# Substitutions in a minibinder against RimM

The target was ribosome maturation factor RimM from Gammaproteobacteria.

Target sequence: MTEAVSARTVPERETLIQVGHVHTAYGIKGWVWVMSRTEPIANIFEYGPWYLDRAGTLEAVELAGHRAQGKGLVACIAGCDDRNAADRLLGAGIWVPKASLPALDEDEYYWSELIDMRVITEQGVLLGQVHALMETGANDVIVVRACEGSVDGEERLLPWLPGRVVRFVDRVNRRITVDWQPDY

Starting binder sequence: QSEEEDEREFEEFRRDLRKAKSGGALAAARFVEKYREVSKNYPLYMEKLGSLLAEAKKIIYEDIERKERERQ

Predicted complex (target, then binder):
């Protein structure tokens, strides 16, 4: 029996977090602009290893180089050596192991961890699932979209206020219990 | 990017914000979602786009604040 020697295996998606995505080609030698979610934006190159998500399929990749360019970031993915190859990477998600990120304080969550959690009122009413989070200056806000079984088809904005609106986050069952009425 | 390309993109952001203002807090939230990464990754745009994002975030904040008052 002959076994192929593989490069890095792709880990379970649940152990990864998206930290950015590939943007348009930069030049003709296979470099790409990189859109980073990290703060500072260059920290995207400090976390790793990288996995690219192309249309739902993760692939282990290696960086051949990276640098600041103007006020943005450019990178070269190993094996991506010309503009046509770079163009095929447009929009690919950049994922890294959660373990490679700085530890968070207690009761803090990376926003990607909260995405798709079911949002249920204290009375048991399903409002939907977390679609997005955003900062508004005073409080973080979660966008809740209707899902199968939800009370209605409405999209809602809820404040992320632990102890007041957000009553409990169940990571195991992927549920957030809220003190919020459907008609708000 | 040329100044002309930058100005066309910025005018598109303004147009999207005007639509978001007429659409209430949910439309403002969609605007913020669409443009926050652009602002973060292209600091050249930060000043120009930051005020538009702040306007949208204010609409969201005021809606949330009103709902908080009403539920108490």
């Amino acid at each position: 029996m002959t076994e192929a020697v593989s490069a890095r295996t792709v880990p379970e998606r649940e152990t990864l977090i998206q930290v950015g995505h590939v943007h348009t080609a930069y030049g003709i030698k296979g470099w790409v602009w990189v859109m980073s979610r990290t703060e500072p934006i260059a920290n995207i190159f400090e976390y790793g290893p990288w996995y690219l998500d192309r249309a739902g399929t993760l692939e282990a990749v290696e960086l051949a180089g990276h640098r600041a360019q103007g006020k943005g970031l450019v990178a070269c993915i190993a094996g991506c050596d010309d503009r046509n190859a770079a163009d095929r990477l447009l929009g690919a998600g950049i994922w890294v192991p959660k373990a490679s990120l700085p530890a968070l304080d207690e009761d803090e969550y990376y926003w990607s961890e909260l995405i798709d959690m079911r949002v249920i009122t204290e009375q048991g009413v399903l409002l939907g699932q977390v679609h997005a989070l955003m900062e508004t200056g005073a409080n973080d806000v979660i966008v809740v979209r209707a899902c199968e079984g939800s009370v209605d088809g409405e999209e809602r904005l809820l404040p992320w206020l632990p102890g007041r609106v957000v009553r409990f986050v169940d990571r195991v069952n992927r549920r957030i219990t809220v003190d919020w009425q459907p008609d708000y | 990017q040329s100044e002309e390309e930058d100005e066309r993109e910025f005018e598109e952001f303004r147009r999207d914000l005007r639509k978001a203002k007429s659409g209430g807090a949910l439309a403002a939230a969609r605007f913020v979602e669409k443009y926050r990464e652009v602002s973060k990754n292209y600091p050249l745009y930060m000043e120009k786009l930051g005020s538009l994002l702040a306007e949208a975030k204010k609409i969201i904040y005021e809606d949330i604040e009103r709902k908080e008052r009403e539920r108490q």

All structures and binding changes described here were predicted by computation, and none was confirmed by measurement.

Variant 1. The modeled complex suggested that changing the binder's proline 43 to glutamine greatly loosened binding. Pro43, in helix 3, had no lasting target contact, yet the variant could not be placed reliably on RimM. Proline restricts the backbone and may have helped position the helix. The starting design remained the parent, the best design so far.

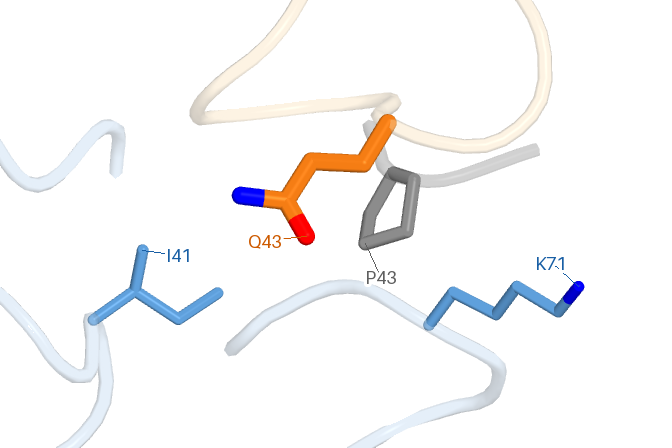
Proline 43 to glutamine, overlaid on the parent's pose near target Ile41 and Lys71, with the old side chain gray, the new one orange and target residues blue. Throughout, dashed lines are the polar contacts of just the one model drawn; the discussion ignores those that don't recur across predictions.

Variant 2. Introduced together, glutamate 33 to glutamine and lysine 67 to methionine severely compromised predicted affinity. In the parent, Glu33 in helix 2 hydrogen-bonded to target His131, and Lys67 in helix 3 lay against target Trp180 and Tyr184. Each substitution removed a charge, but with no dependable model of the complex, neither could be singled out. Both were discarded.

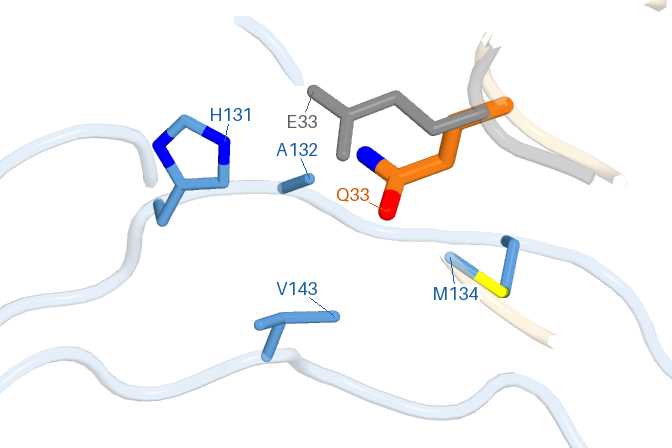
Glutamate 33 to glutamine, overlaid on the parent's pose near target His131, Ala132 and Met134.

Variant 3. The binder was altered by changing tyrosine 61 to glutamate, and its predicted grip tightened. From helix 3, the tyrosine had simply rested on target Ala138. Glutamate kept that contact and hydrogen-bonded to the target's Thr136 and to the backbone of Gly137 and Ala138. A carboxylate can accept bonds from hydroxyls and backbone amides, which probably suited this loop better than an aromatic ring. This variant became the parent.

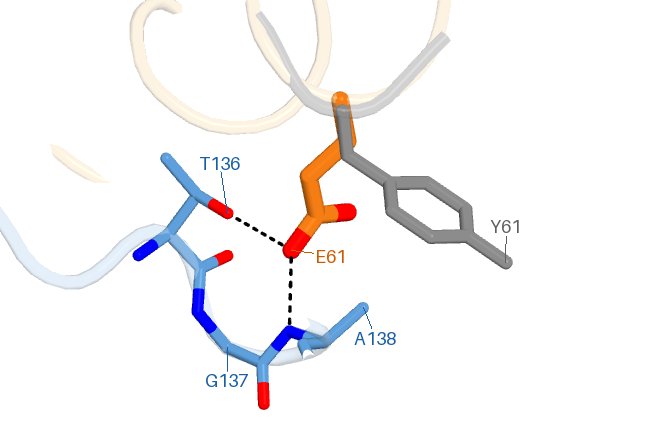
Tyrosine 61 to glutamate, with target Thr136, Gly137 and Ala138.

Variant 4. Changing tyrosine 42 to aspartate raised the computed affinity. The tyrosine, in a binder loop, only grazed target His23, and aspartate found no regular partner. Binder Arg71 even lost its packing against target Val165 and Asp179, so the contacts did not explain the gain. Asp42 was carried forward.

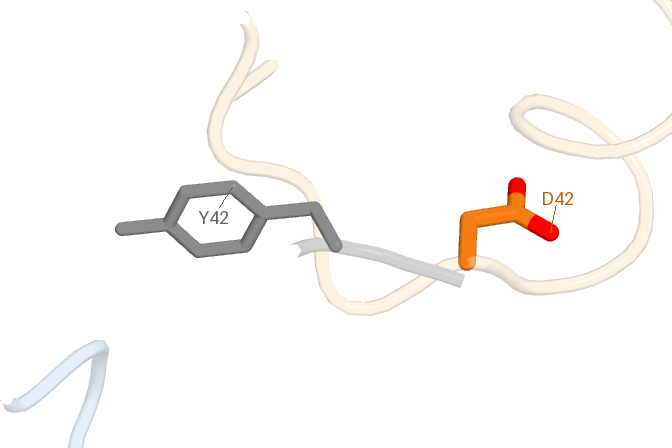
Tyrosine 42 to aspartate, with the parent overlaid on the new pose and no target residue near enough to draw.

Variant 5. Lysine 40 to arginine, assessed against the target, gave essentially no change in predicted affinity. The substitution preserved the positive charge in the binder's loop, and neither side chain engaged RimM consistently. The parent was retained.

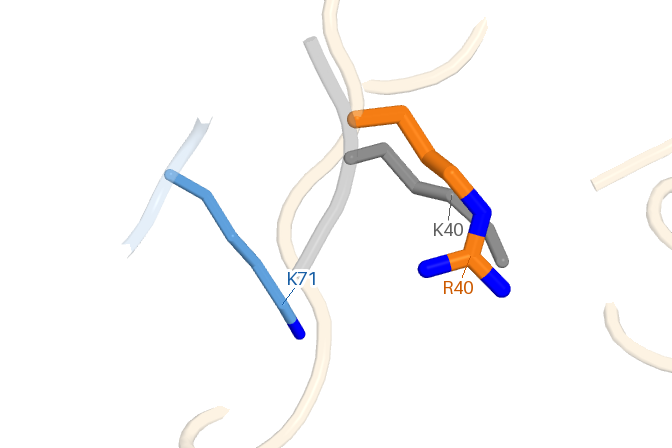
Lysine 40 to arginine near target Lys71, with the parent overlaid on the new pose.

Variant 6. Modeling suggested that lysine 67 to phenylalanine loosened binding relative to the parent. The ring met target Trp180 and Tyr184, as lysine had, but binder Ile64 traded target Leu158 for Val141, and binder Arg71 left Trp180. Aromatic partners need not call for another ring: a flexible, positively charged lysine can lie favorably against them and may have left more room for its neighbors. Lys67 stayed.

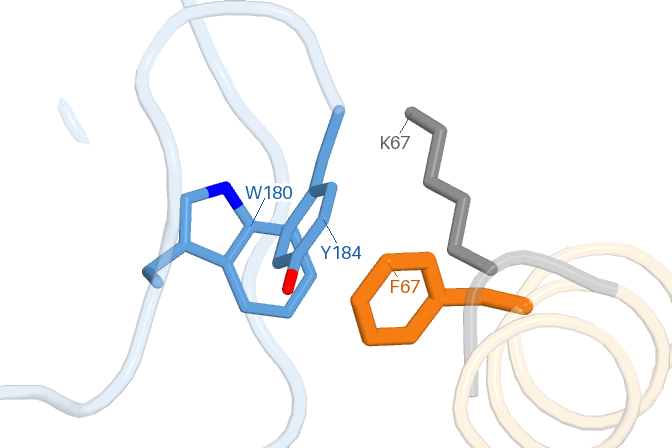
Lysine 67 to phenylalanine, with target Trp180 and Tyr184.

Variant 7. Combining alanine 29 to aspartate, asparagine 41 to leucine and lysine 67 to phenylalanine sharply reduced predicted affinity. No reliable binding mode emerged. Binder Ala29 had sat against target Met134 and Leu157, where burying a charge would probably be costly, while loop residue Asn41 had no persistent contact. Phe67 had already been unfavorable alone, so aspartate was only a suspect. None was kept.

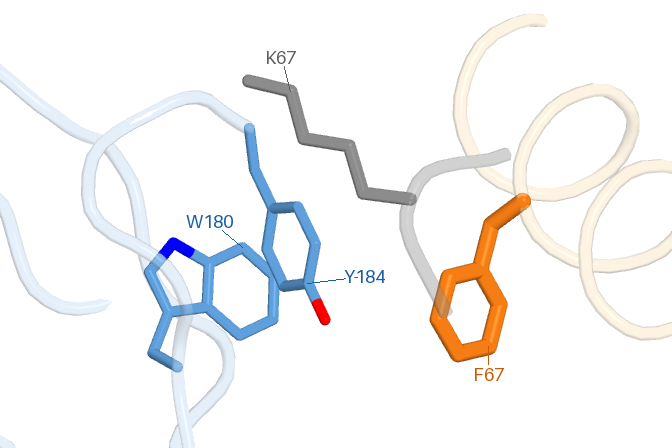
Lysine 67 to phenylalanine, overlaid on the parent's pose beside target Trp180 and Tyr184.

Variant 8. The binder received glutamate 33 to leucine and asparagine 41 to lysine, and its modeled hold on RimM strengthened. Leu33 gave up the hydrogen bond to target His131 and settled against target Ala132 and Met134, nonpolar strand residues suited to a hydrocarbon side chain. Binder position 41 stayed clear of the target. Leucine was thus the likelier contributor, although it was not tested alone. Both substitutions entered the parent.

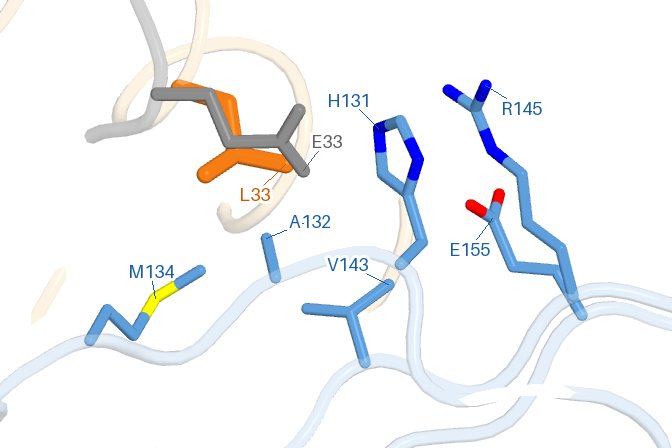
Glutamate 33 to leucine, with target residues including His131, Ala132 and Met134.

Variant 9. Leucine 26 to glutamate, paired with arginine 30 to tyrosine, lowered the computed affinity. In helix 2, Leu26 had covered target Glu155, Arg156 and Leu157, and Arg30 had formed a salt bridge with Glu155. Glu26 only brushed this surface, and Tyr30 made no lasting contact. Lost packing, the lost ion pair and a new negative charge near Glu155 could all have contributed. The pair was dropped.

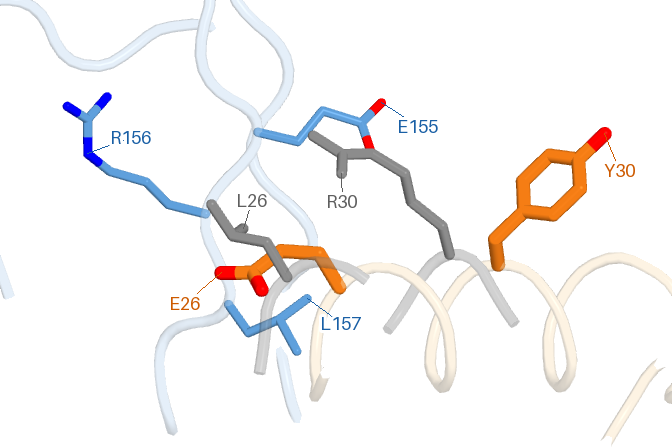
Leucine 26 to glutamate and arginine 30 to tyrosine, with target Glu155, Arg156 and Leu157.

Variant 10. Alanine 25 to valine with arginine 71 to glutamine produced a loss in predicted affinity. Either residue at binder position 25 hardly reached target Leu157. At the end of helix 3, Gln71 still lay on target Trp180 and Tyr184 and hydrogen-bonded to the backbone of Gln181, but the salt bridge to target Asp179 disappeared and the binder shifted. A neutral hydrogen bond may have been a poor replacement for that ion pair, though the substitutions were not separated. The parent stood.

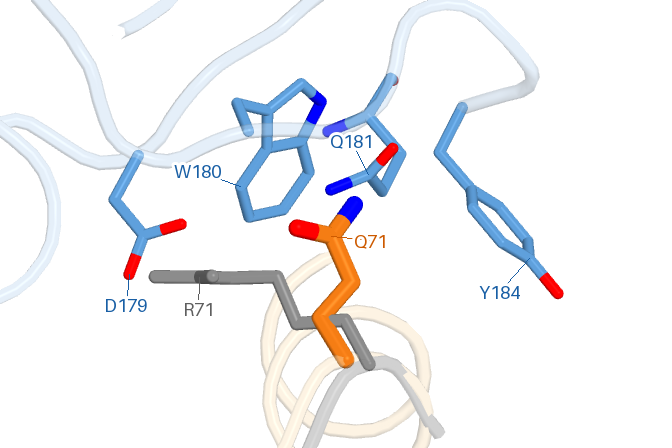
Arginine 71 to glutamine near target Asp179, Trp180, Gln181 and Tyr184, with the parent overlaid on the new pose.

Variant 11. The model indicated that valine 32 to leucine with glutamate 61 to arginine weakened binding. Leu32 touched target Met134, as valine had. Glu61 had by now been hydrogen-bonding to target Thr136 and Asn139, whereas Arg61 bonded only to the Thr136 backbone. The binder moved, and its Lys57 lost a hydrogen bond to the backbone of target Glu135. A long donor side chain plausibly fitted this loop less well than an acceptor, although Leu32 may have shared the blame. Neither was adopted.

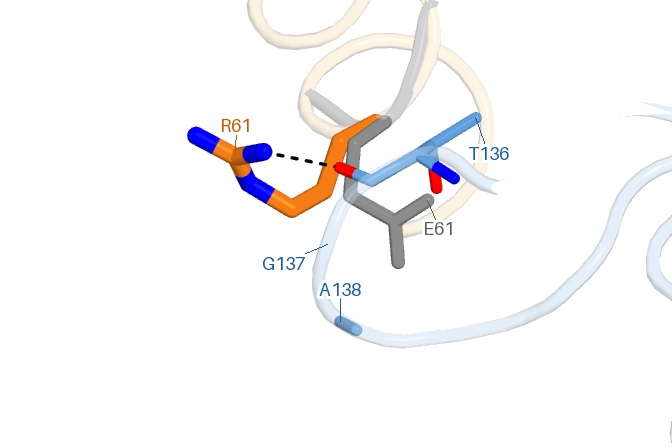
Glutamate 61 to arginine near target Thr136, Gly137 and Ala138, with the parent overlaid on the new pose.

Variant 12. Returning aspartate 42 to tyrosine left predicted affinity about the same. Neither loop residue held a contact with RimM. The earlier advantage of aspartate therefore did not reappear in this parent, which argued against a firm preference here. Asp42 remained.

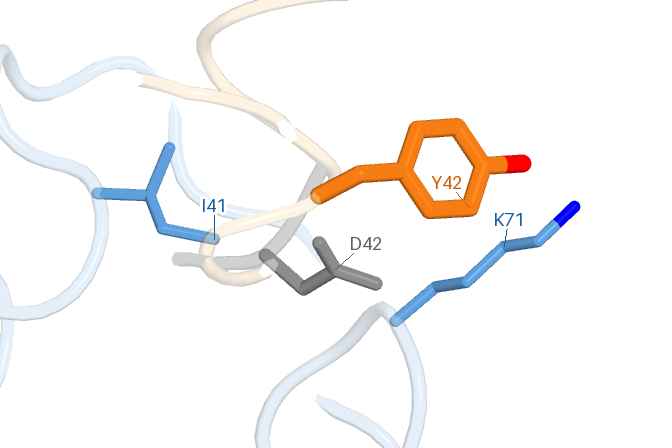
Aspartate 42 to tyrosine near target Ile41 and Lys71, with the parent overlaid on the new pose.

Variant 13. The binder was altered by leucine 26 to tyrosine, aspartate 42 to tyrosine and isoleucine 64 to valine, and its predicted grip loosened. Tyr26 kept leucine's partners and added a hydrogen bond to the backbone of target Glu155, while Tyr42 skimmed target Met35. In helix 3, Val64 exchanged target Leu158 for Val141. The pose shifted, and binder Glu61 lost its bond to target Thr136. Tyr42 alone had been neutral, pointing toward position 26, position 64 or the combination. All were set aside.

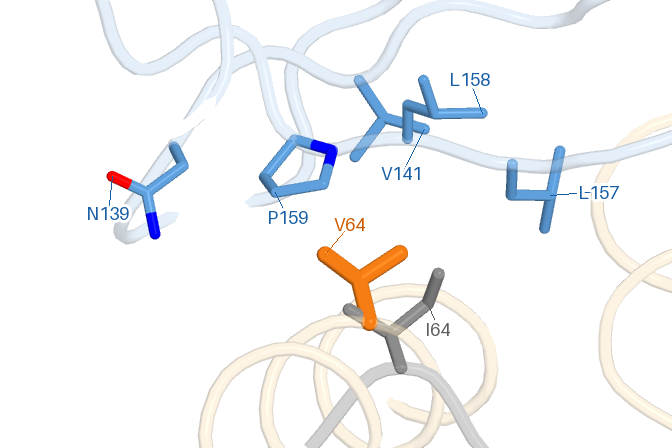
Isoleucine 64 to valine, with target residues including Val141, Leu157, Leu158 and Pro159.

Variant 14. Changing isoleucine 60 to leucine lowered the modeled affinity. Ile60, in helix 3, had fitted against target Thr136, Val141 and Leu157. Leucine kept Thr136 and reached Met134 but lost the other hydrophobic partners. Because these side chains are isomers, the position of the branch probably mattered more than size. Ile60 was retained.

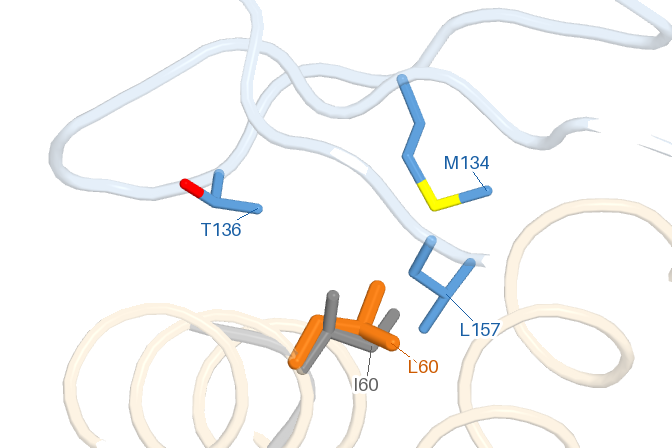
Isoleucine 60 to leucine near target Met134, Thr136 and Leu157, with the parent overlaid on the new pose.

Variant 15. Glutamate 37 to aspartate, lysine 41 to asparagine and isoleucine 64 to valine together gave a gain in predicted affinity. Binder loop positions 37 and 41 had no stable contacts before or after. Val64 again swapped target Leu158 for Val141 while keeping Leu157 and Pro159. Binder Arg71 gained packing on target Val165 and Asp179, although binder Glu61 lost Thr136. Similar changes had accompanied the loss in variant 13, so they did not establish the cause. This variant became the parent.

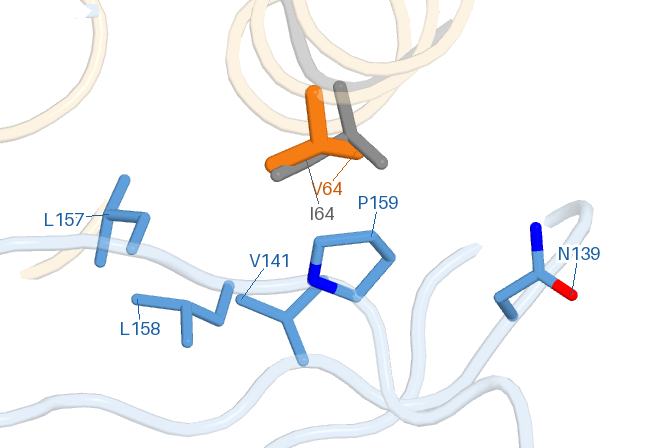
Isoleucine 64 to valine, with target Asn139, Val141, Leu157, Leu158 and Pro159.

Variant 16. The modeled complex suggested that lysine 40 to arginine with glutamate 61 to aspartate tightened binding. Binder position 40 still had no regular partner. Asp61 kept the hydrogen bond to the backbone of target Ala138 and restored bonds to Thr136 and Asn139. Binder Val64 and Glu65 also engaged Asn139. Since Arg40 had been neutral in an earlier parent, the shorter carboxylate was the likelier cause, perhaps by letting the helix sit closer to the loop. Both were carried forward.

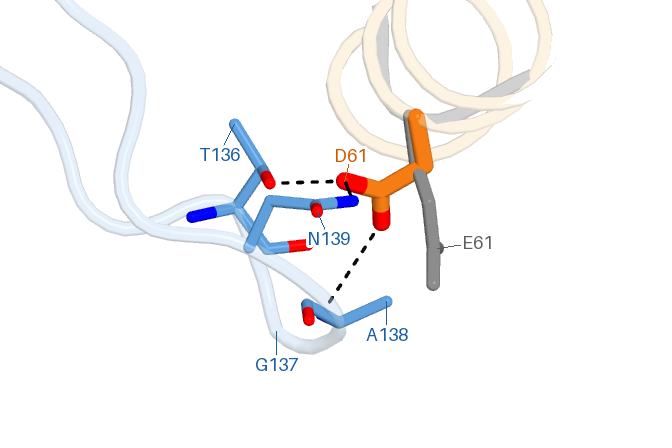
Glutamate 61 to aspartate, with target Thr136, Gly137, Ala138 and Asn139.

Variant 17. Introduced into the binder, glutamate 65 to phenylalanine compromised predicted affinity. The ring could not replace the hydrogen bond from this helix 3 position to target Asn139 and found no other lasting contact. Binder Val64 also lost Asn139, and binder Ile60 lost target Leu157, suggesting that the polar link helped seat the helix. Glu65 stayed.

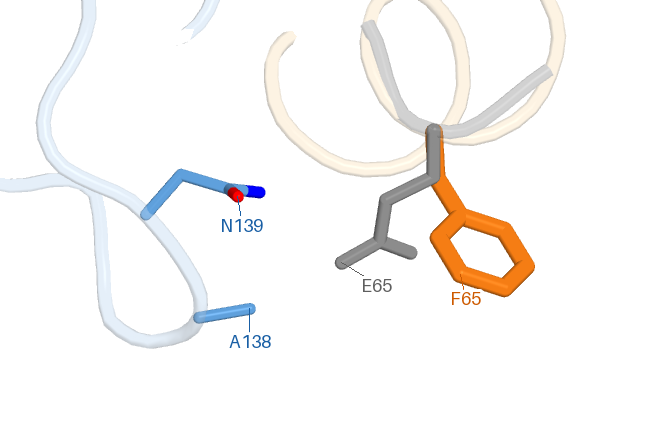
Glutamate 65 to phenylalanine, with target Ala138 and Asn139.

Variant 18. The binder took leucine 26 to glutamate, lysine 57 to phenylalanine and valine 64 to arginine, and its predicted grip loosened drastically. No trustworthy complex was obtained. Leu26 and Val64 had both lain against target Leu157, so charges there probably disrupted hydrophobic packing. Phe57 could not reproduce lysine's hydrogen bond to the backbone of target Glu135. The individual effects were unresolved, and the parent was kept.

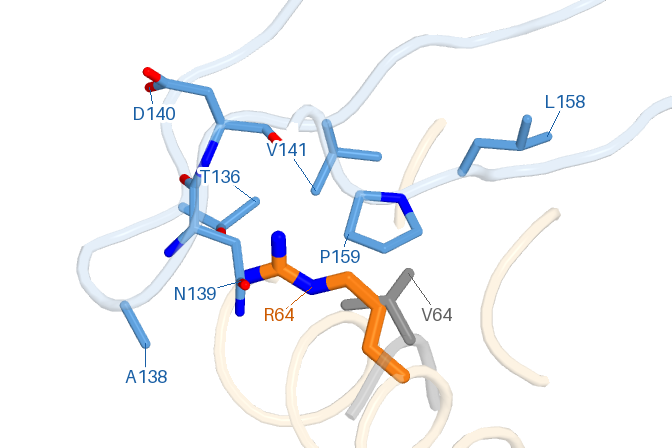
Valine 64 to arginine, overlaid on the parent's pose near target residues including Asn139, Val141, Leu158 and Pro159.

Variant 16 was the best design overall, with a confidently modeled interface and far stronger predicted binding than the start. It carried Leu33, Asp37, Arg40, Asp42, Asp61 and Val64, with position 41 back to its original asparagine.

Final binder sequence: QSEEEDEREFEEFRRDLRKAKSGGALAAARFVLKYRDVSRNDPLYMEKLGSLLAEAKKIIDEDVERKERERQ

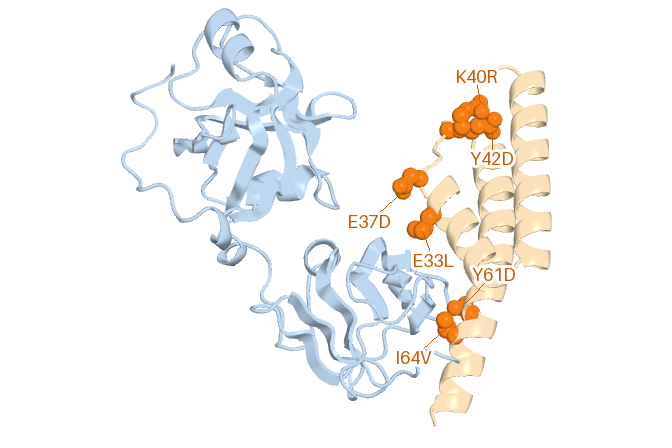
The final complex, with the target pale blue, the binder pale orange and side chains that differ from the start as orange spheres.

For RimM, the predictions favored nonpolar side chains over the strand surface formed by Ala132, Met134, Val141, Leu157 and Pro159. The binder supplied Leu26, Ala29, Val32 and Leu33 from helix 2, and Ile60 and Val64 from helix 3. Shape mattered, since even leucine at position 60 was disfavored.

Around that core, the models favored polar partners. The target loop from Thr136 to Asn139 suited a carboxylate at binder position 61, apparently best as aspartate, supported by Glu65. Binder Arg30 and Arg71 paired with target Glu155 and Asp179, Lys57 bonded to the target backbone at Glu135, and Lys67 lay against target Trp180 and Tyr184.

The predictions argued against phenylalanine at binder positions 65 and 67 and against replacing Pro43 with glutamine. Less certainly, because these substitutions came in combinations, they disfavored charges at 26, 29 and 64, arginine at 61, and removal of either salt bridge. The binder's loop positions 37 and 40 to 42 offered no clear contact-based rule.